# Mutating a minibinder against UPF0310 protein DFP88_102714

The target is UPF0310 protein DFP88_102714, from Pseudomonadota.

Target sequence: MACWIGIASADHVRGGVAGGFAQLGHGRQDAIRALRRGDWLAYYAPREGMGTGAPVQTFTAIGRVTSDAPYHAAQAMGFHPYRVDVDYVAEARPAAIRPLLEGLDLTRGHKEHWGLLLRGPKRRITPDDMRRIAAAMGVPPGALDRAD

Starting binder: SPDEEFLAVLKEPDPKKQKKMLEKIIEKNKERLVKEILEGKASKALQAVLISPAGDLFYEAYDEKIGYSEEVDENLFKISLNALK

Folding the sequences together gives this model.
Amino acid sequence: MACWIGIASADHVRGGVAGGFAQLGHGRQDAIRALRRGDWLAYYAPREGMGTGAPVQTFTAIGRVTSDAPYHAAQAMGFHPYRVDVDYVAEARPAAIRPLLEGLDLTRGHKEHWGLLLRGPKRRITPDDMRRIAAAMGVPPGALDRAD
Amino acid sequence: SPDEEFLAVLKEPDPKKQKKMLEKIIEKNKERLVKEILEGKASKALQAVLISPAGDLFYEAYDEKIGYSEEVDENLFKISLNALK
Repeated sequence: MACWIGIASADHVRGGVAGGFAQLGHGRQDAIRALRRGDWLAYYAPREGMGTGAPVQTFTAIGRVTSDAPYHAAQAMGFHPYRVDVDYVAEARPAAIRPLLEGLDLTRGHKEHWGLLLRGPKRRITPDDMRRIAAAMGVPPGALDRAD
Repeated sequence: SPDEEFLAVLKEPDPKKQKKMLEKIIEKNKERLVKEILEGKASKALQAVLISPAGDLFYEAYDEKIGYSEEVDENLFKISLNALK
């Protein structure tokens, strides 16, 4: 079981949450290939929209990967992104990253340049960091221990 | 050289121009950049770009022109962390 931050704008994440799936790196297989059933994913949005949206710097969704492997999907305009299915925690609330910077294994000791640690389509994190993010999002402690 | 071009990016005040400069550098040097990054290497000039705000623009331009593999993403992350030391 691995824990991941997925980096995508807030507007892109909403479609995936509504559909019960995740896609990363503009739907490229390589960006999502490492995700496995049982892994945890927390979406981090640096901005509301890609490249030009207002800064939000917020964890926007969190869930457990439920598909065994990435699959092709059909999306508008002939786009066929790779996806995994995710059981998102419906009770999760958005949580800003800034209050977490000193506590996360990922960012402590790098507070002055923390933004560079959240680049790319995804970032592997410690299970403890996933628990910290989940707690900040109001997720009950037992939710991360579910076996489904 | 690509080093001189990367340093010129740091002197450019307009982020839109910075990104276009980075796109051009990446397009001209695709094979070399991919090889060096996969080996865990980056010039001092590229390291300076990565730890600056222009590093976000480099990631965007690289993704648009080449695309990330998991190994490239991991190596850029390690290179950036090492450059902060």

All structures and outcomes here are computed predictions, with nothing measured in a lab.

## G55E

Q: Binder Gly55, in helix 4, only grazes target Arg119. How would you describe the impact of G55E on binding?

A: Negative, most likely, so the starting design remains the running best. The variant cannot be placed reliably on the target. Glutamate could attract arginine, but there may be no room for its side chain here.

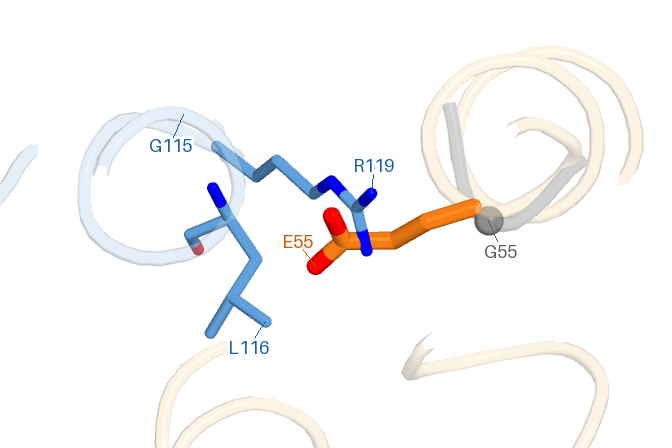
G55E laid onto the earlier pose near target Gly115, Leu116 and Arg119, with the old residue gray, the new one orange and the target's residues blue. Here and below, any dashes link polar atoms that lie close in one sampled model; the description keeps to bonds found in a majority of the models.

## F77M

Q: Binder Phe77, in helix 5, rests against target Leu117 and Arg123. What would you expect from F77M?

A: Expect much stronger binding, probably, and F77M is carried forward. Methionine keeps both partners. Binder Asp56 now presses against target Arg119 and binder Tyr68 gains a backbone hydrogen bond with target Asp30, while binder Asp63 loses its hydrogen bond to target His26. A nonpolar chain may fit better than a rigid ring.

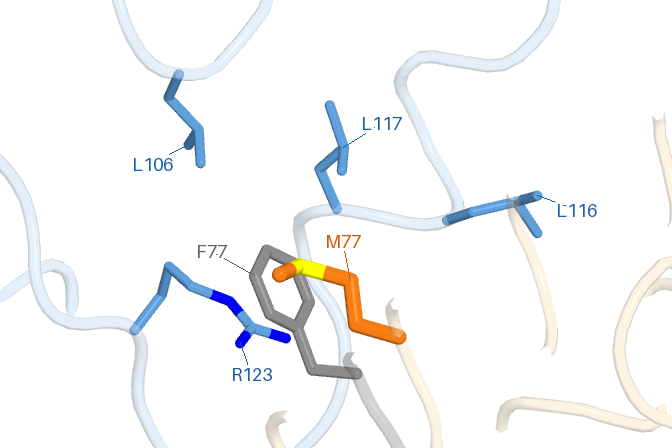
F77M with target Leu106, Leu116, Leu117 and Arg123.

## M77R

Q: Binder Met77 now lies against target Leu117 and Arg123. Is the M77R variant a poorer binder than the running best?

A: Yes, it is predicted to be far poorer. Arginine reaches the same residues, but the recent gains at binder Asp56 and Tyr68 vanish. Its positive charge lands near target Arg123, which probably repels it.

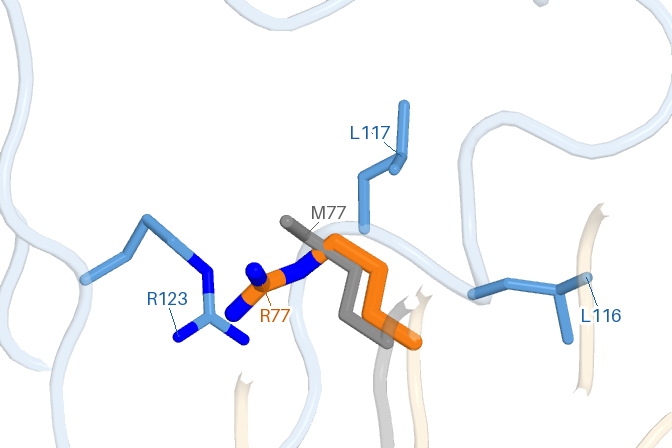
M77R with target Leu116, Leu117 and Arg123.

## D63W

Q: Binder Asp63, in helix 4, forms a salt bridge with target Arg28. What impact does D63W have on binding?

A: Negligible, most likely, so Asp63 stays. Tryptophan leans on target Gly120 and Pro121, and binder Glu70 gains packing and a salt bridge with target Lys122. These gains may simply offset the lost bridge.

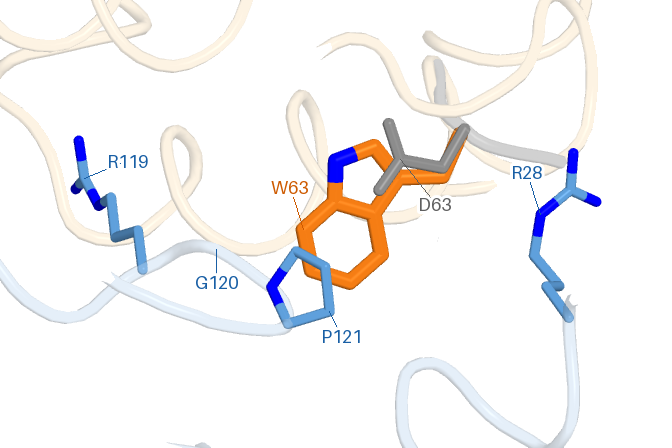
D63W with target Arg28, Arg119, Gly120 and Pro121.

## D73Y

Q: Binder Asp73, in helix 5, makes a salt bridge with target Arg123. What would you expect if D73Y were applied?

A: Expect weaker binding, so Asp73 is retained. Tyrosine touches target Arg119, Gly120 and Arg123 and hydrogen-bonds to the Arg119 backbone. Binder Glu70 and Met77 gain contacts, while Asp56 and Tyr68 lose some. The added packing apparently cannot replace the charge pair.

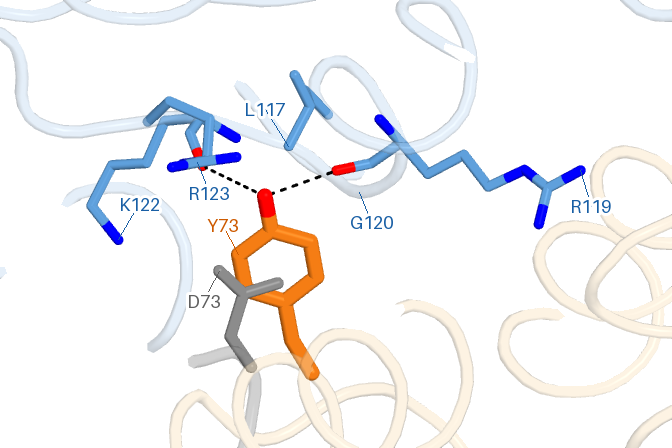
D73Y with target Arg119, Gly120 and Arg123.

## Y59D

Q: Binder Tyr59, in helix 4, lies across target Arg119 and Gly120. Does Y59D make a poorer binder?

A: Yes, a far poorer one in the prediction, and it is discarded. No dependable bound arrangement emerges. Although aspartate complements arginine's charge, this target loop seems to need the ring's broad surface.

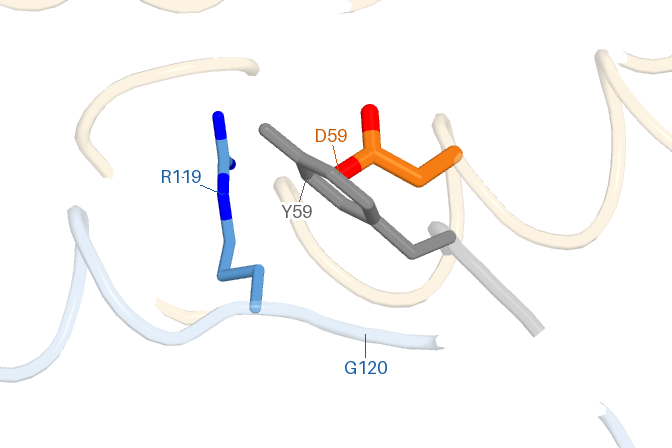
Y59D with target Arg119 and Gly120.

## D63L

Q: Binder Asp63 still pairs with target Arg28. How would you describe the effect of D63L on binding?

A: Positive, most likely, and D63L joins F77M in the running best. Leucine nestles against target Gly25 and Arg28, and binder Glu60 gains a hydrogen bond to target His26. Arginine has a hydrocarbon stem, which leucine may suit, whereas the bulkier tryptophan settles on another loop.

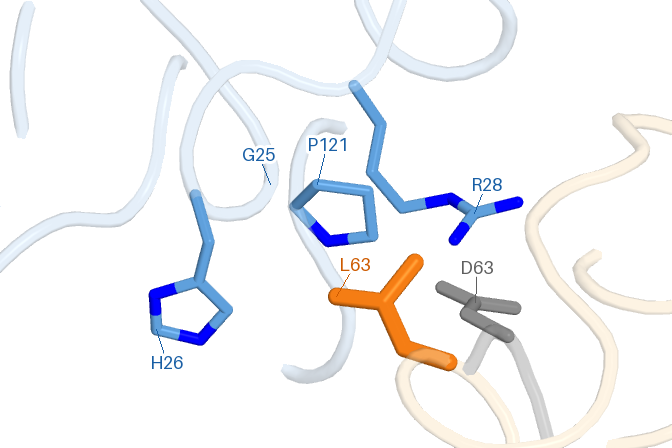
D63L with target Gly25, His26, Arg28 and Pro121.

## M77H

Q: In this running best, binder Met77 contacts target Leu117. What would you expect from M77H?

A: Expect weaker binding, so methionine stays. Histidine touches target Leu117 and Arg123, and binder Glu70 switches its salt bridge from target Arg124 to Lys122. A polar ring is probably a poorer match for the target's leucine.

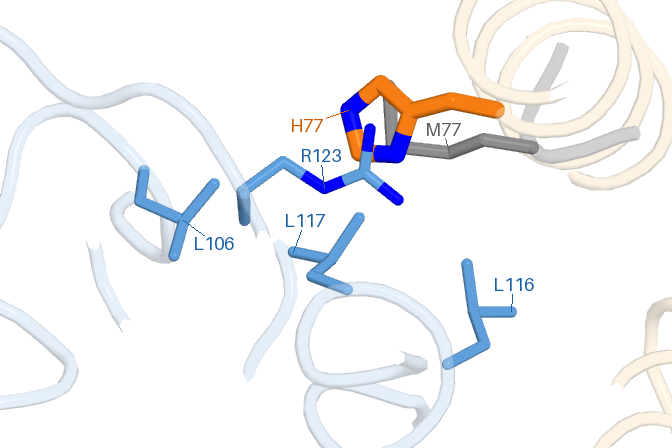
M77H with target Leu106, Leu116, Leu117 and Arg123.

## Y68K

Q: Binder Tyr68, in a loop, touches target Asp30, Ala31, Pro121 and Lys122, with a backbone hydrogen bond to Asp30. Is the Y68K variant a poorer binder?

A: Yes, its modelled binding is much weaker, and Tyr68 stays. Lysine keeps the backbone bond but packs only against target Pro121. Binder Glu70 and Asp73 lose their salt bridges to target Arg124 and Arg123. The ring plausibly braces this region by spanning separate stretches of the target.

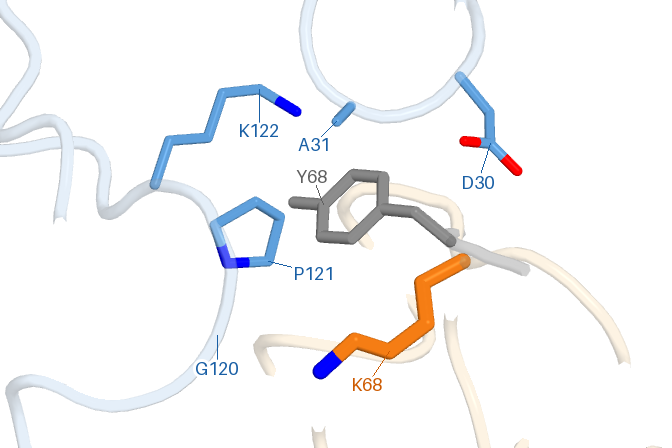
Y68K with target Asp30, Ala31, Pro121 and Lys122.

## S52T, Y59R and L81R

Q: Binder Ser52, in a loop, has a backbone hydrogen bond with target Arg119. Binder Tyr59 covers target Arg119 and Gly120, and binder Leu81, in helix 5, meets target His110 and Leu117. What is the joint impact of S52T, Y59R and L81R?

A: Strongly negative, most likely, and the set is dropped. Thr52 keeps the bond, Arg81 hardly reaches its partners, and Arg59 sits against target Arg119 and near Arg123. The binder shifts, and its Asp56 and Glu70 lose their salt bridges. Repulsion at position 59 is plausible, but no mutation is isolated.

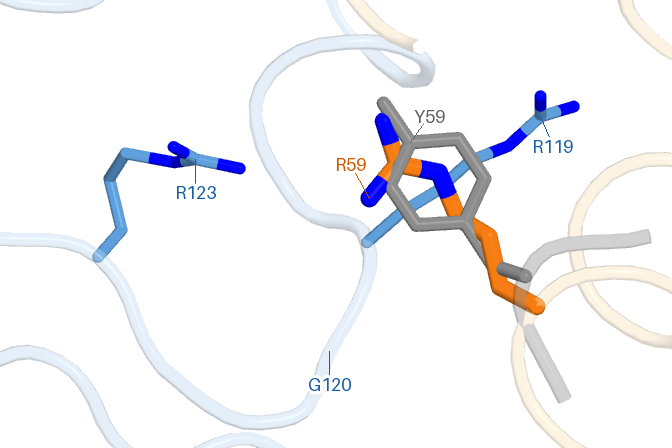
Y59R with target Arg119, Gly120 and Arg123.

## D56N, L81R and L84G

Q: Binder Asp56, in helix 4, forms a salt bridge with target Arg119. In binder helix 5, Leu81 meets target His110 and Leu117, and Leu84 meets target His113 and Leu116. What would you expect from D56N, L81R and L84G together?

A: Expect weaker binding, and none is kept. Asn56 touches and hydrogen-bonds to target Arg119, Arg81 keeps leucine's partners, and Gly84 makes only a backbone hydrogen bond with target His113. Binder Glu70 also reaches target Trp4. The lost charge pair and nonpolar surface could both matter, though their effects cannot be separated.

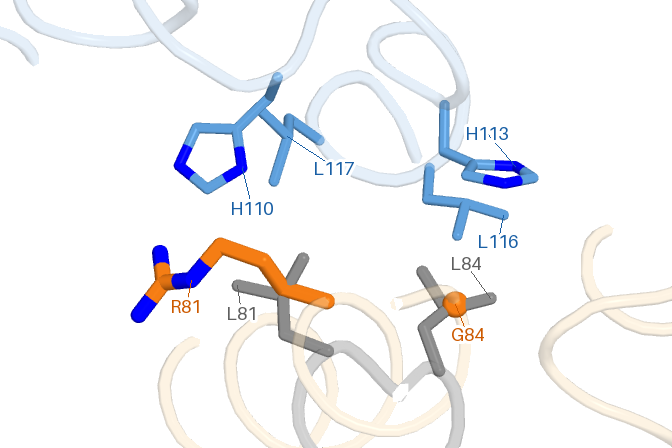
L81R and L84G with target His110, His113, Leu116 and Leu117.

## S52T, M77L and L84V

Q: Binder Ser52 bonds with target Arg119, binder Met77 touches target Leu117, and binder Leu84 touches target His113 and Leu116. Is the variant with S52T, M77L and L84V a poorer binder?

A: No, it is predicted to be better, and becomes the running best. Each new residue keeps its predecessor's partners, so the contacts do not explain the gain. Branched side chains may fit more snugly, but no single mutation can take the credit.

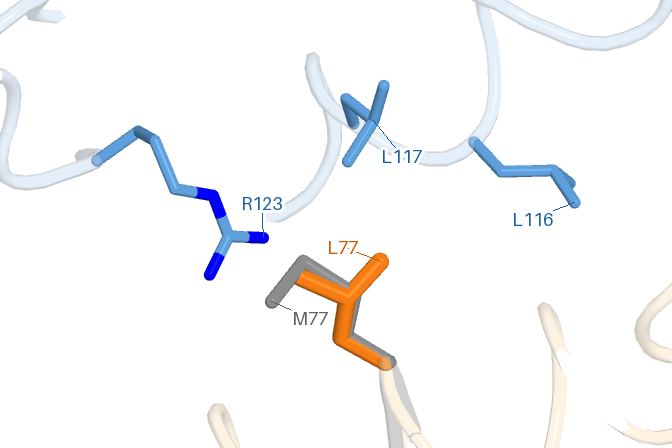
M77L with target Leu116, Leu117 and Arg123.

## L81H

Q: Binder Leu81 now rests on target His110. How would you describe the impact of L81H?

A: Negative, most likely, so leucine remains. Histidine touches the same residue, leaving no clear explanation in the contacts. Partly burying a more polar side chain may be costly.

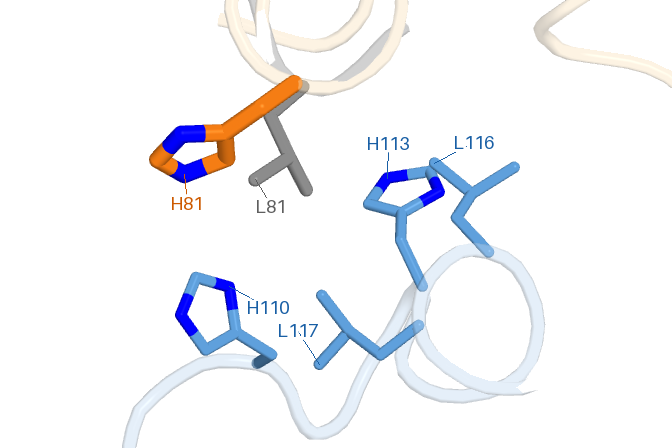
L81H with target His110, His113, Leu116 and Leu117.

## Y59D in the current background

Q: Binder Tyr59 still covers target Arg119 and Gly120. What would you expect from Y59D now?

A: Expect much weaker binding again, so tyrosine stays. Aspartate only brushes target Gly120, and binder Val84 loses contact with target Leu116. The repeated loss suggests that the ring's packing matters in both backgrounds.

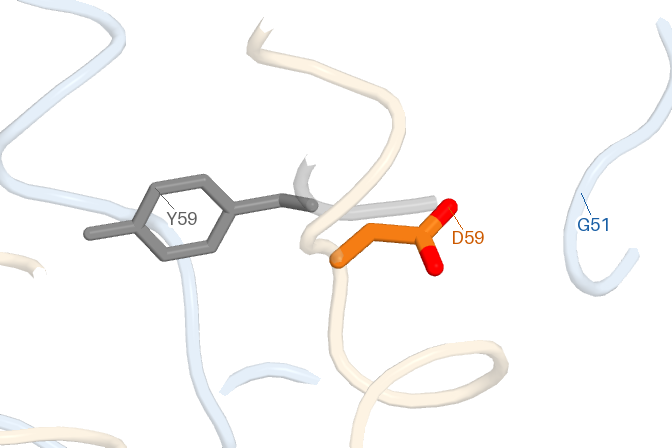
Y59D near target Gly51, with the old binder laid onto the new pose.

## L77H

Q: Binder Leu77 sits against target Leu117. Is the L77H variant a poorer binder than the running best?

A: Yes, it is predicted to be poorer, and Leu77 is kept. Histidine reaches target Arg123 as well as Leu117, but nonpolar character again seems to count for more than an added contact.

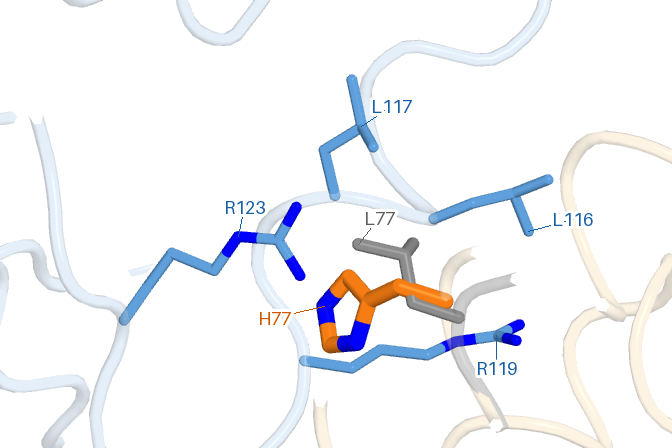
L77H with target Leu116, Leu117, Arg119 and Arg123.

## K16R

Q: Binder Lys16, in helix 2, makes only glancing contact with target Thr52. What impact does K16R have on binding?

A: Negligible, most likely, so Lys16 stays. Arginine's contact is just as faint, and a swap that preserves charge at the rim presumably changes little.

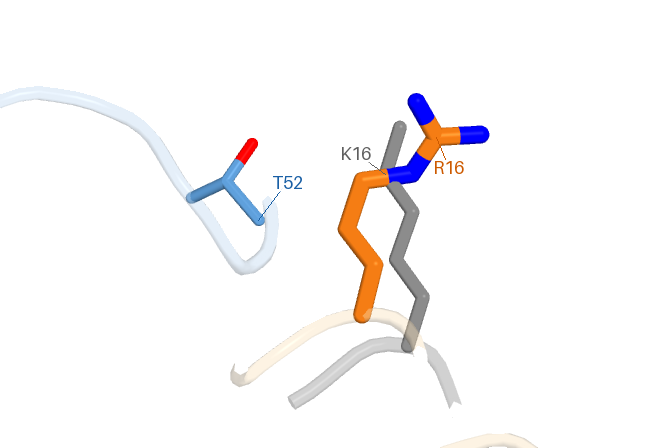
K16R with target Thr52.

## What this target wants from a binder

The best design overall carries S52T, D63L, F77L (by way of methionine) and L84V. Its interface is modelled with confidence, and its predicted binding is far better than the starting design's.

Final binder: SPDEEFLAVLKEPDPKKQKKMLEKIIEKNKERLVKEILEGKASKALQAVLITPAGDLFYEAYLEKIGYSEEVDENLLKISLNAVK

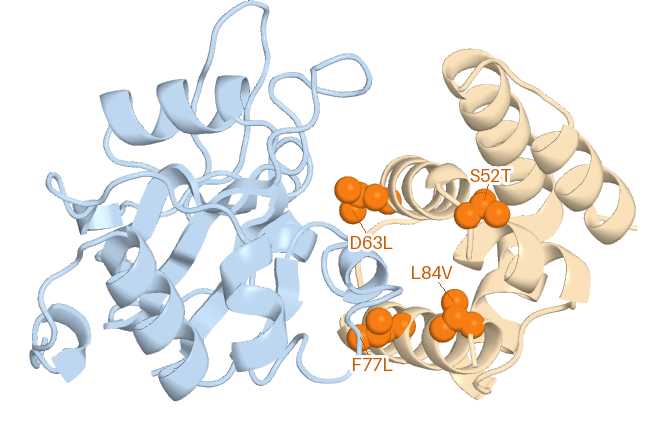
The final complex, with the target pale blue, the binder pale orange and side chains that differ from the start as orange spheres.

The predictions favor a binder that grips the target from Leu116 to Arg123. Binder Tyr59 and Tyr68 supply broad aromatic surfaces, while binder Asp56 and Asp73 pair with target Arg119 and Arg123, although Asp56 is never changed alone. Binder Leu50 and Thr52 add backbone hydrogen bonds with target Arg119.

They also favor aliphatic side chains on the binder: leucine or methionine at 77 against target Leu117, leucine at 63 against target Gly25 and Arg28, and leucine at 81 against target His110. Valine at 84, beside target His113 and Leu116, is supported only as part of a combination.

On the binder, the predictions argue against glutamate in place of Gly55, charged replacements for Tyr59 or Tyr68, tyrosine in place of Asp73, histidine at 77 or 81, and positive charge close to the target's Arg123.